Student: A histidine in one of the target's loops sits among several antibody side chains. How do edits around it and across the site fare? The target is leucine-rich repeat-containing protein 6: MVRITEDMVRKRSEHNEMQISTLEEISLHQQDIERLEYLDKWCRDLKILYLQSNLIPKIENVGRLKKLEYINLALNNVEKIENLEGCESLKKLDLTVNFVGELTSVESLKGLYNFREL

The starting binder is an antibody Fv: VH: QVQLQESGPGLVKPSETLSLTCTVSGGSISNHYLSWIRQPPGKGLEWIGYIFEERFPVYNPSLKSRVTISVDTAKNQFSLNLNSVTAADTAVYYCARDNLKRGRSGRYTYVMSVWGQGTPVTVSS VL: DIVMTQSPLSLPVTPGEPASMSCRSSQSLVNRLGENFLDWYLQKPGQSPQLLIYLASNRASGVSDRFSGSGSGTNFTLKISRVEAEDVGVYYCMQHRQEPRTFGPGTKVDIK

Co-folded model of the target and the binder:
């Protein structure tokens, strides 16, 4: 199982010797990632997160990313729009070519004042 | 029918910057990987790098210190800058766009399927 | 970097006969779903490369069914069931399993 690691984050952000806690943007595309995790602990200042072309089945572990404005999860295995209530700054979510089947799954986007684009 | 066309000067002096533009017609550059590739005379193909949505360019380590790829979404164009050129940078330069293709797993994958016609660049005094 | 090799580098062919060429990678190109990130391109004389086969075994749109791709992991084969004069050119494999994307050195197909 391919998991997100601190080394992966440092390498992809070119922050090999720097604090990743202040990172605002990162692309972790096509890393065979199977679970969305750890970024809410390591990278709380994230505003932009690209995760396209991974194997992520569930949106989770993102609620502490209070500054997150854009997340790209295109070409993953996500089935449900959920667990986004805590992403208070979220403006855009890309789920192109996933498995989202029910419109009621968008309820986790209710109350997101700044959300403008799905 | 998406079409890509490279443009820029065919002759560049050593130590100067090579600048090329790829114009995309009949389709979008948004949500696509946009690549530059080159081919020295009589040699094989070398991937220079790509970019996605104006962000996060990735460059071939062999060129990383000298190359910049950028996007102009308003003009539906993307560009290559290669600094401090030498005769070794003489090549035909191609731009390319990834398209989504369905594999045998049923999953869509980005595949570098649309190429420009290529533009020859000579680096010479 | 993933190093790609191709064999043979030069392949003289007779029209009407089958042809076969191979491509090998220094690392596995298959993901956990069994998809192989290996594409084949043909560059005809004086032209830009064109996609023939994507993801090891899928023919690109408009490509003759005389072309077939096979293989998995680190070893891949392109076959032409009946060579035609228009098949002359250089055949490149390319991996996009990881960055940087890398091409093989090419197999030059010429008529005998």
């Amino acid at each position: 199982m391919v998991r997100i690691t601190e080394d992966m984050v440092r390498k992809r952000s070119e922050h090999n010797e720097m604090q990743i806690s202040t990172l605002e943007e990162i692309s972790l595309h096509q890393q065979d990632i199977e679970r969305l995790e750890y970024l809410d602990k390591w990278c709380r200042d994230l505003k932009i997160l690209y995760l396209q072309s991974n194997l992520i089945p569930k949106i989770e572990n993102v609620g502490r990313l209070k500054k997150l404005e854009y997340i790209n999860l295109a070409l993953n295995n996500v089935e449900k729009i959920e667990n986004l209530e805590g992403c208070e700054s979220l403006k855009k979510l890309d789920l192109t070519v996933n498995f989202v089947g029910e419109l009621t799954s968008v309820e986790s986007l209710k109350g997101l004042y700044n959300f403008r684009e799905l | 029918q998406v079409q890509l066309q490279e443009s820029g000067p065919g002759l560049v002096k050593p130590s100067e910057t090579l600048s090329l533009t790829c114009t995309v017609s009949g389709g979008s550059i948004s949500n696509h990987y946009l690549s530059w590739i080159r081919q020295p005379p009589g040699k094989g193909l070398e991937w220079i790098g790509y970019i996605f949505e104006e962000r996060f360019p990735v460059y071939n380590p062999s060129l990383k210190s000298r190359v910049t790829i950028s996007v102009d979404t308003a003009k539906n164009q993307f560009s290559l800058n290669l600094n401090s050129v030498t005769a070794a940078d003489t090549a035909v330069y191609y731009c390319a766009r990834d398209n989504l293709k369905r594999g045998r797993s049923g999953r869509y994958t980005y595949v570098m399927s649309v190429w420009g016609q290529g533009t020859p660049v000579t680096v010479s005094s | 970097d993933i190093v790609m090799t191709q064999s043979p580098l030069s392949l003289p062919v007779t029209p009407g006969e089958p042809a076969s060429m191979s491509c090998r990678s220094s690392q596995s190109l298959v993901n956990r779903l069994g998809e192989n990130f290996l594409d084949w391109y043909l560059q005809k004389p004086g032209q830009s490369p064109q996609l023939l086969i994507y993801l090891a075994s899928n023919r690109a749109s408009g490509v003759s069914d005389r072309f077939s791709g096979s293989g998995s992991g680190t070893n891949f084969t392109l076959k032409i069931s009946r060579v035609e004069a228009e098949d002359v050119g250089v055949y490149y494999c390319m991996q996009h399993r990881q960055e940087p994307r890398t091409f093989g050195p090419g197999t030059k197909v010429d008529i005998k």

Tutor: Every structure and binding effect here is a computational prediction, not a measurement. That histidine is target H29. HC and LC mark the binder's heavy and light chains, each numbered sequentially, and the parent is the best design so far.

Student: The first step makes HC E53H, R107Y and Y110W. E53 hydrogen-bonds to target Y50 and Y70, R107 to target N77 and the backbone of N54 and L75, and Y110 rests on L75. What does this do to binding?

Tutor: It is predicted to impair binding severely. No reliable pose emerges, so the new contacts are unknown. Rings may be unable to reproduce the hydrogen bonds of the flexible originals.

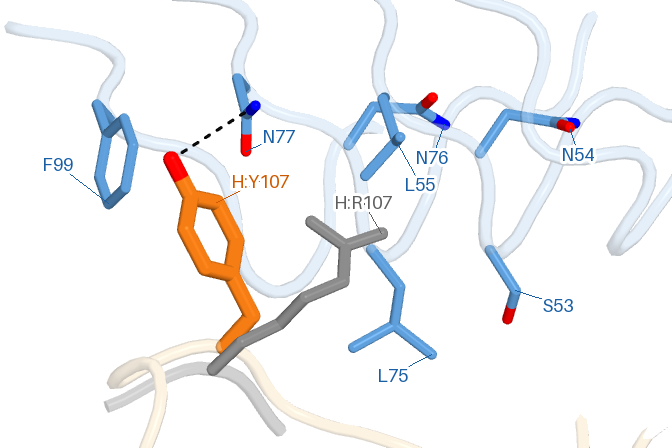
HC R107Y near target N54, L75 and N77, with the old side chain gray, the new one orange and target residues blue. Throughout, dashed lines are the polar contacts of just the one model drawn; the description keeps to bonds found in a majority of the models.

Student: Next come HC R107W, Y108Q and Y110A, all in CDR-H3. Y108 lies against target V97, beside its neighbours' contacts with L75. Which way does binding move?

Tutor: Far downward in the model, with no dependable placement. Removing both tyrosine rings plausibly uncovers a hydrophobic patch.

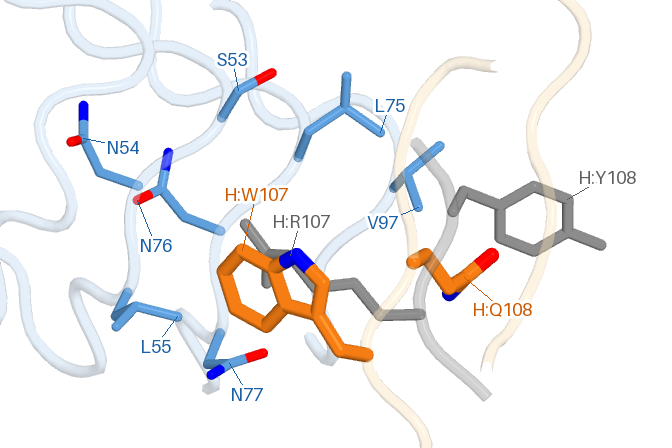
HC R107W and Y108Q near target N54, L75, N77 and V97.

Student: HC F52 packs against target Y50 and Q52. LC R32 touches target M1 and salt-bridges E34, while LC H96 bonds to target Q30 through backbone. Would HC F52Y with LC R32W and H96K hurt?

Tutor: Yes, it's predicted to hurt badly, and the pose becomes uncertain. Tryptophan cannot form that salt bridge, which may contribute.

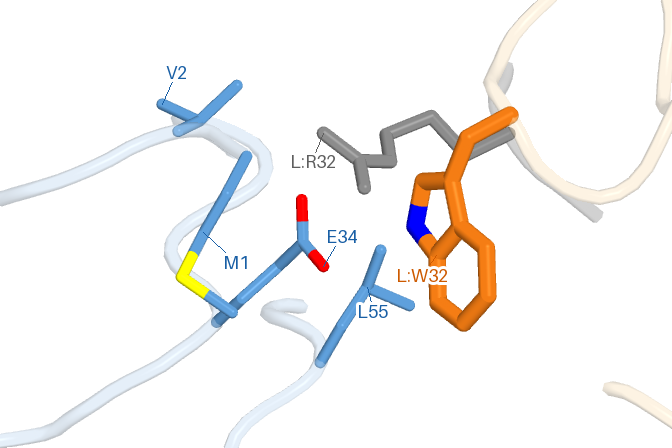
LC R32W, overlaid on the parent's pose, near target M1, V2, E34 and L55.

Student: HC Y33 hydrogen-bonds to target H29 and Q52, and HC F56 lies across target E25, I26, S27, I48 and Y50. Are HC Y33H and F56Y with LC R32F likely to strengthen binding?

Tutor: No, they probably weaken it greatly. The model cannot settle on a complex. The bridge to target E34 is again impossible, and two packing rings turn more polar.

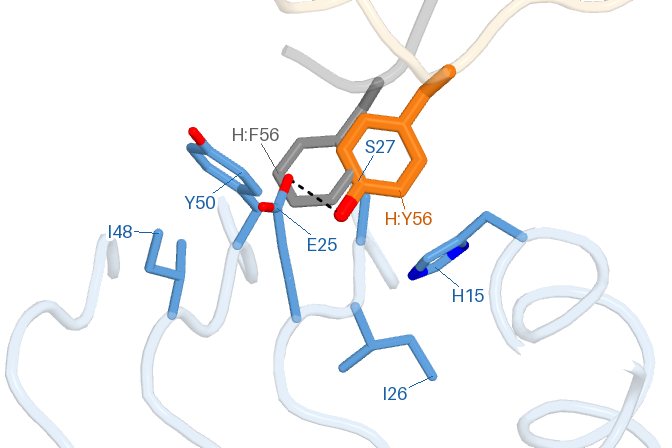
HC F56Y near target H15, E25, S27, I48 and Y50.

Student: Now HC E53L, R55W and F56H, in CDR-H2. R55 pairs with target E25 and leans on I48 and Y50, where its two neighbours also reach. How does predicted affinity change?

Tutor: It falls steeply, leaving no trustworthy contacts. Leucine cannot hydrogen-bond to the target's tyrosines, and tryptophan may crowd the strands.

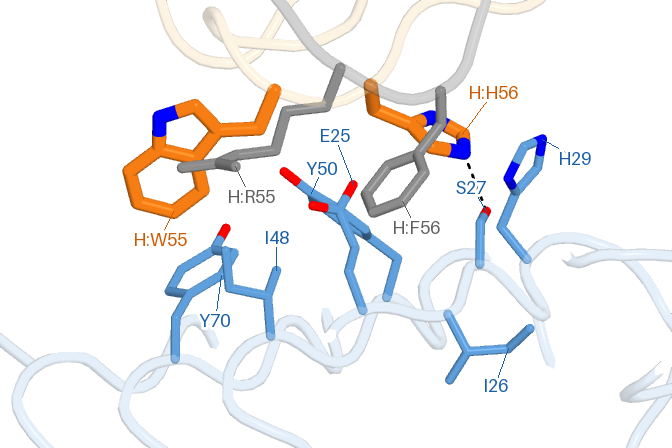
HC F56H and R55W near target E25, S27, I48 and Y50.

Student: Would you expect HC F56Y, R107H and Y108V to help? They alter the contacts around target Y50, N77 and V97, respectively.

Tutor: No, they should strongly hinder engagement. Without a credible pose, I can only suspect that the shorter CDR-H3 side chains fail to reach.

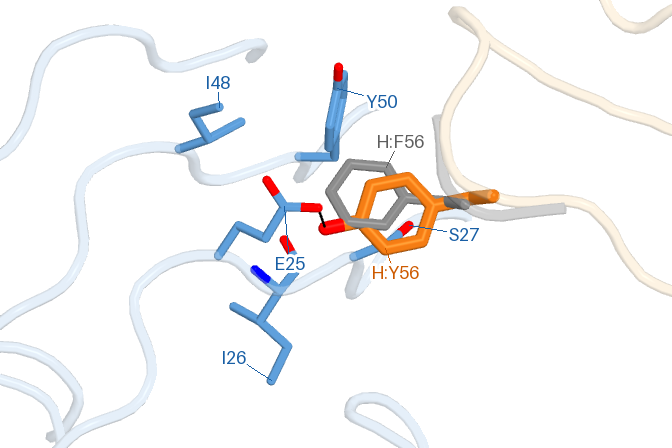
HC F56Y near target E25, I26, S27, I48 and Y50.

Student: HC Y50 rests against target H29. What do HC Y50G, R107K and Y110G do, the latter two replacing contacts with target L75?

Tutor: They sharply impair predicted binding, and no convincing complex forms. Lysine preserves the charge, but the glycines remove packing surface and may loosen the loops.

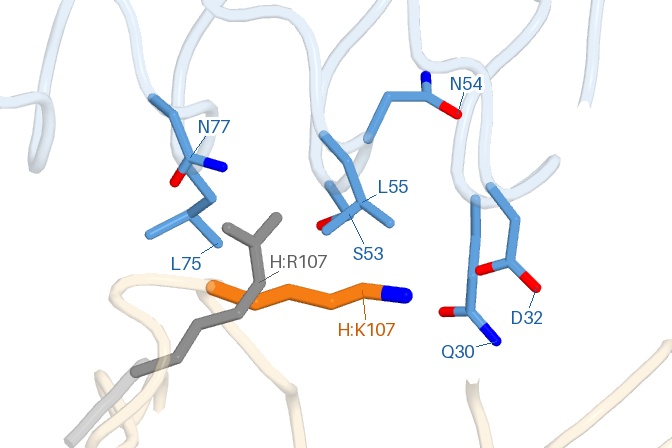
HC R107K, overlaid on the parent's pose, near target N54, L75 and N77.

Student: Consider HC Y33F with LC H96R and R101Y. Y33 bonds to target H29 and Q52, H96 to target Q30, and R101 has no stable contact. Where does binding go?

Tutor: Upward, by prediction, making this the parent. HC F33 still packs against target H29, LC R96 keeps the backbone bond, and LC Y101 grazes H29. HC Y50 loses its packing on H29, and HC R107 its bond to target L75. HC E53 no longer sits close to target D94, perhaps easing repulsion. The hydroxyl at HC 33 seems dispensable, though no edit can be credited alone.

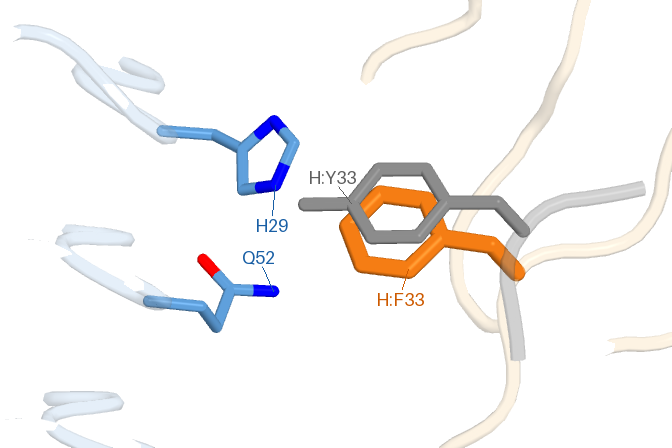
HC Y33F beside target H29 and Q52.

Student: HC R55 still bridges to target E25, HC R104 has no lasting contact, and HC Y110 now touches target Q52 and L75. Would R55M, R104S and Y110E hurt?

Tutor: No, they should actually help, and all are carried forward. HC M55 packs against target S27 and Y50, while HC S104 stays uninvolved. HC E110 hydrogen-bonds to target H29 and S53 and still touches L75. Those bonds may offset the lost salt bridge. Nearby, HC F33 gains packing on target Q52, HC E53 bonds to target Y70 but no longer Y50, and HC F56 trades target I26 and S27 for H15.

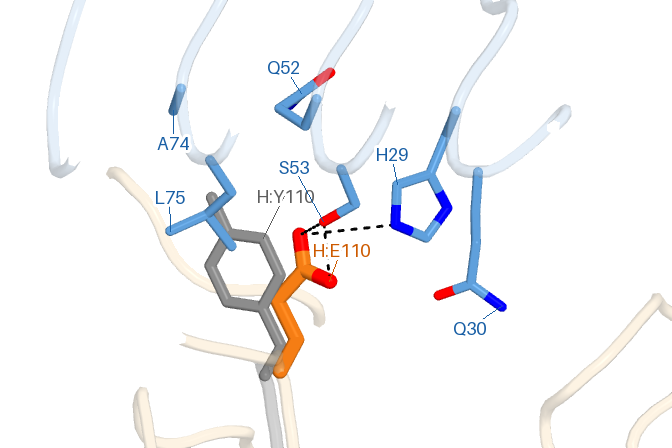
HC Y110E near target H29, Q52, S53 and L75.

Student: HC V58 just brushes target R12, LC L33 sits on target L55, and LC F37 on target Q30. Are HC V58I with LC L33N and F37L likely to strengthen binding?

Tutor: Yes, the model suggests so, and this becomes the parent. HC I58 packs against target R12, probably thanks to its extra carbon. LC N33 keeps touching target L55, while LC L37 scarcely reaches Q30. HC E54 gains a backbone bond to target Y50, and LC R32 shifts its packing from target E34 to V2 and D32, retaining the salt bridge.

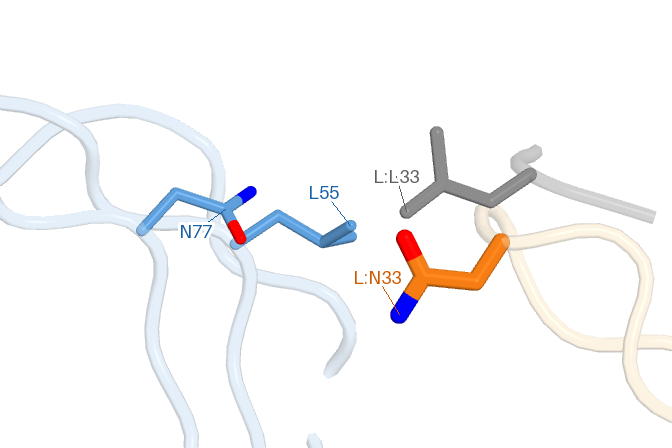
LC L33N near target L55 and N77.

Student: HC Y50 now hydrogen-bonds to target H29, and HC F52 packs against target Y50 and Q52. HC F56 touches target H15, with a backbone bond to E25. What happens to predicted affinity with HC Y50F, F52T and F56Y?

Tutor: It drops sharply, with no reliable pose. Losing the bond to H29 and the ring at HC 52 could explain it. HC F56Y has accompanied several large losses, but never appears alone.

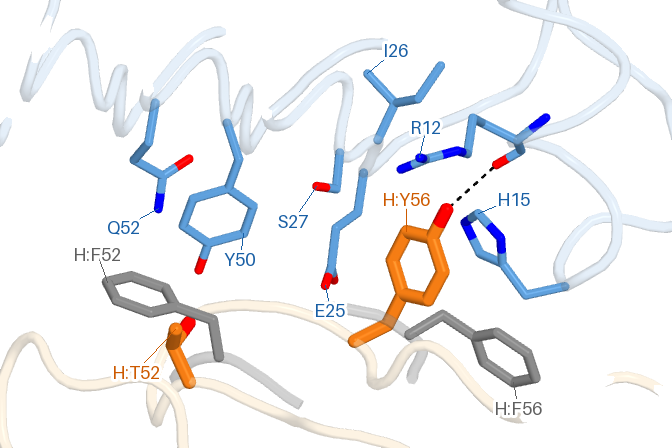
HC F56Y and F52T near target H15, E25, Y50 and Q52.

Student: Would you expect HC I58E and E110Y with LC N33Y to help? The old residues contact target R12, the H29, S53 and L75 cluster, and L55, respectively.

Tutor: No, engagement should suffer greatly, and the placement is unresolved. Restoring tyrosine gives up the carboxylate at HC 110, but earlier parents tolerate that tyrosine, so the other edits may matter too.

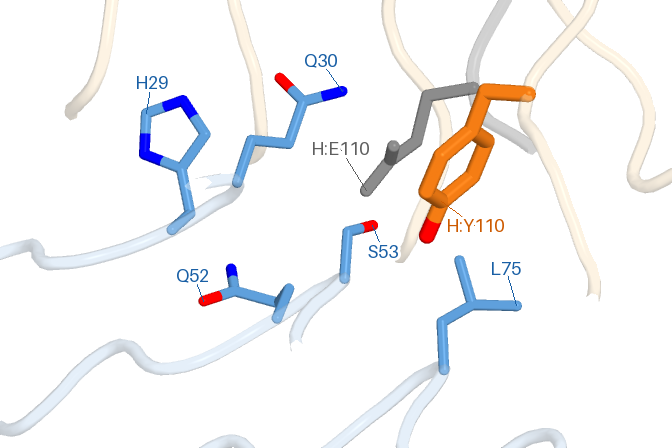
HC E110Y near target H29, Q52, S53 and L75.

Student: HC N31 skims target N72 and D94, HC L100 touches target L75, and HC Y108 covers target L75 and V97. What do N31S, L100G and Y108H do?

Tutor: They heavily impair modelled binding, and no firm pose remains. Reduced hydrophobic cover over target L75 is a plausible cause.

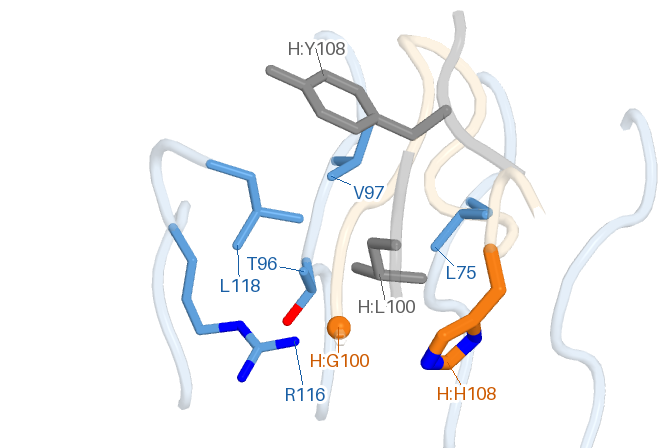
HC Y108H and L100G, overlaid on the parent's pose, near target L75, T96 and V97.

Student: HC F33 and Y50 both contact target H29. LC R32 bridges to target E34 and touches V2, D32 and L55. Which direction does binding take with HC F33L and Y50D plus LC R32N?

Tutor: Steeply downward in the prediction, without a dependable complex. Both rings leave H29 and the bridging charge disappears, so several losses probably combine.

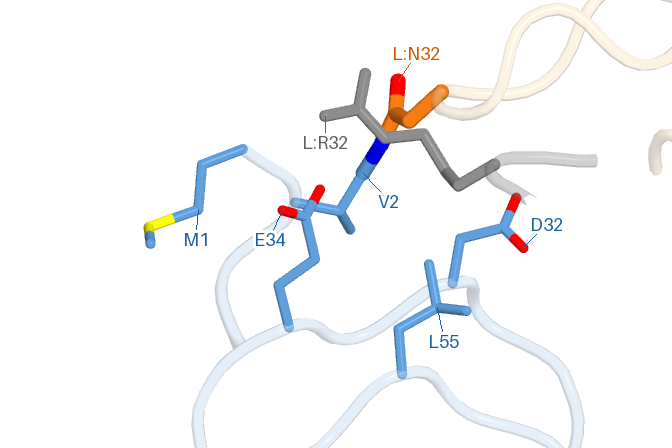
LC R32N near target V2, D32, E34 and L55.

Student: Which design is best overall, and what does this target want?

Tutor: The best carries HC Y33F, R55M, V58I, R104S and Y110E with LC L33N, F37L, H96R and R101Y. It is predicted to bind far better than the start, with a confidently modelled interface: VH: QVQLQESGPGLVKPSETLSLTCTVSGGSISNHFLSWIRQPPGKGLEWIGYIFEEMFPIYNPSLKSRVTISVDTAKNQFSLNLNSVTAADTAVYYCARDNLKRGSSGRYTEVMSVWGQGTPVTVSS VL: DIVMTQSPLSLPVTPGEPASMSCRSSQSLVNRNGENLLDWYLQKPGQSPQLLIYLASNRASGVSDRFSGSGSGTNFTLKISRVEAEDVGVYYCMQRRQEPYTFGPGTKVDIK

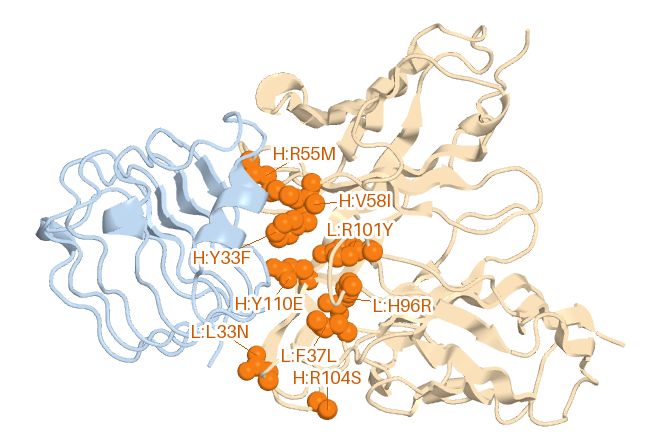
The final complex, with the target pale blue, the binder pale orange and changed side chains as orange spheres.

Tutor: The predictions favor surrounding target H29 with a ring at HC 33 and hydrogen-bonding partners at HC Y50 and E110. Along the target's strands, they favor packing from HC F52 and M55 and a hydrogen bond from HC E53. HC F56 and I58 provide nonpolar contact with target H15 and R12, and HC L100 and Y108 cover the L75 and V97 patch.

Opposite charges complete the interface: LC R32 with target E34, LC R97 with target D32, LC E99 with target R12, and HC K64 with target E14. The predictions argue against glycine at packing positions, shrinking the rings around H29, or removing the charge at LC 32. Because the edits come in groups, these lessons are firmer for combinations than for single residues.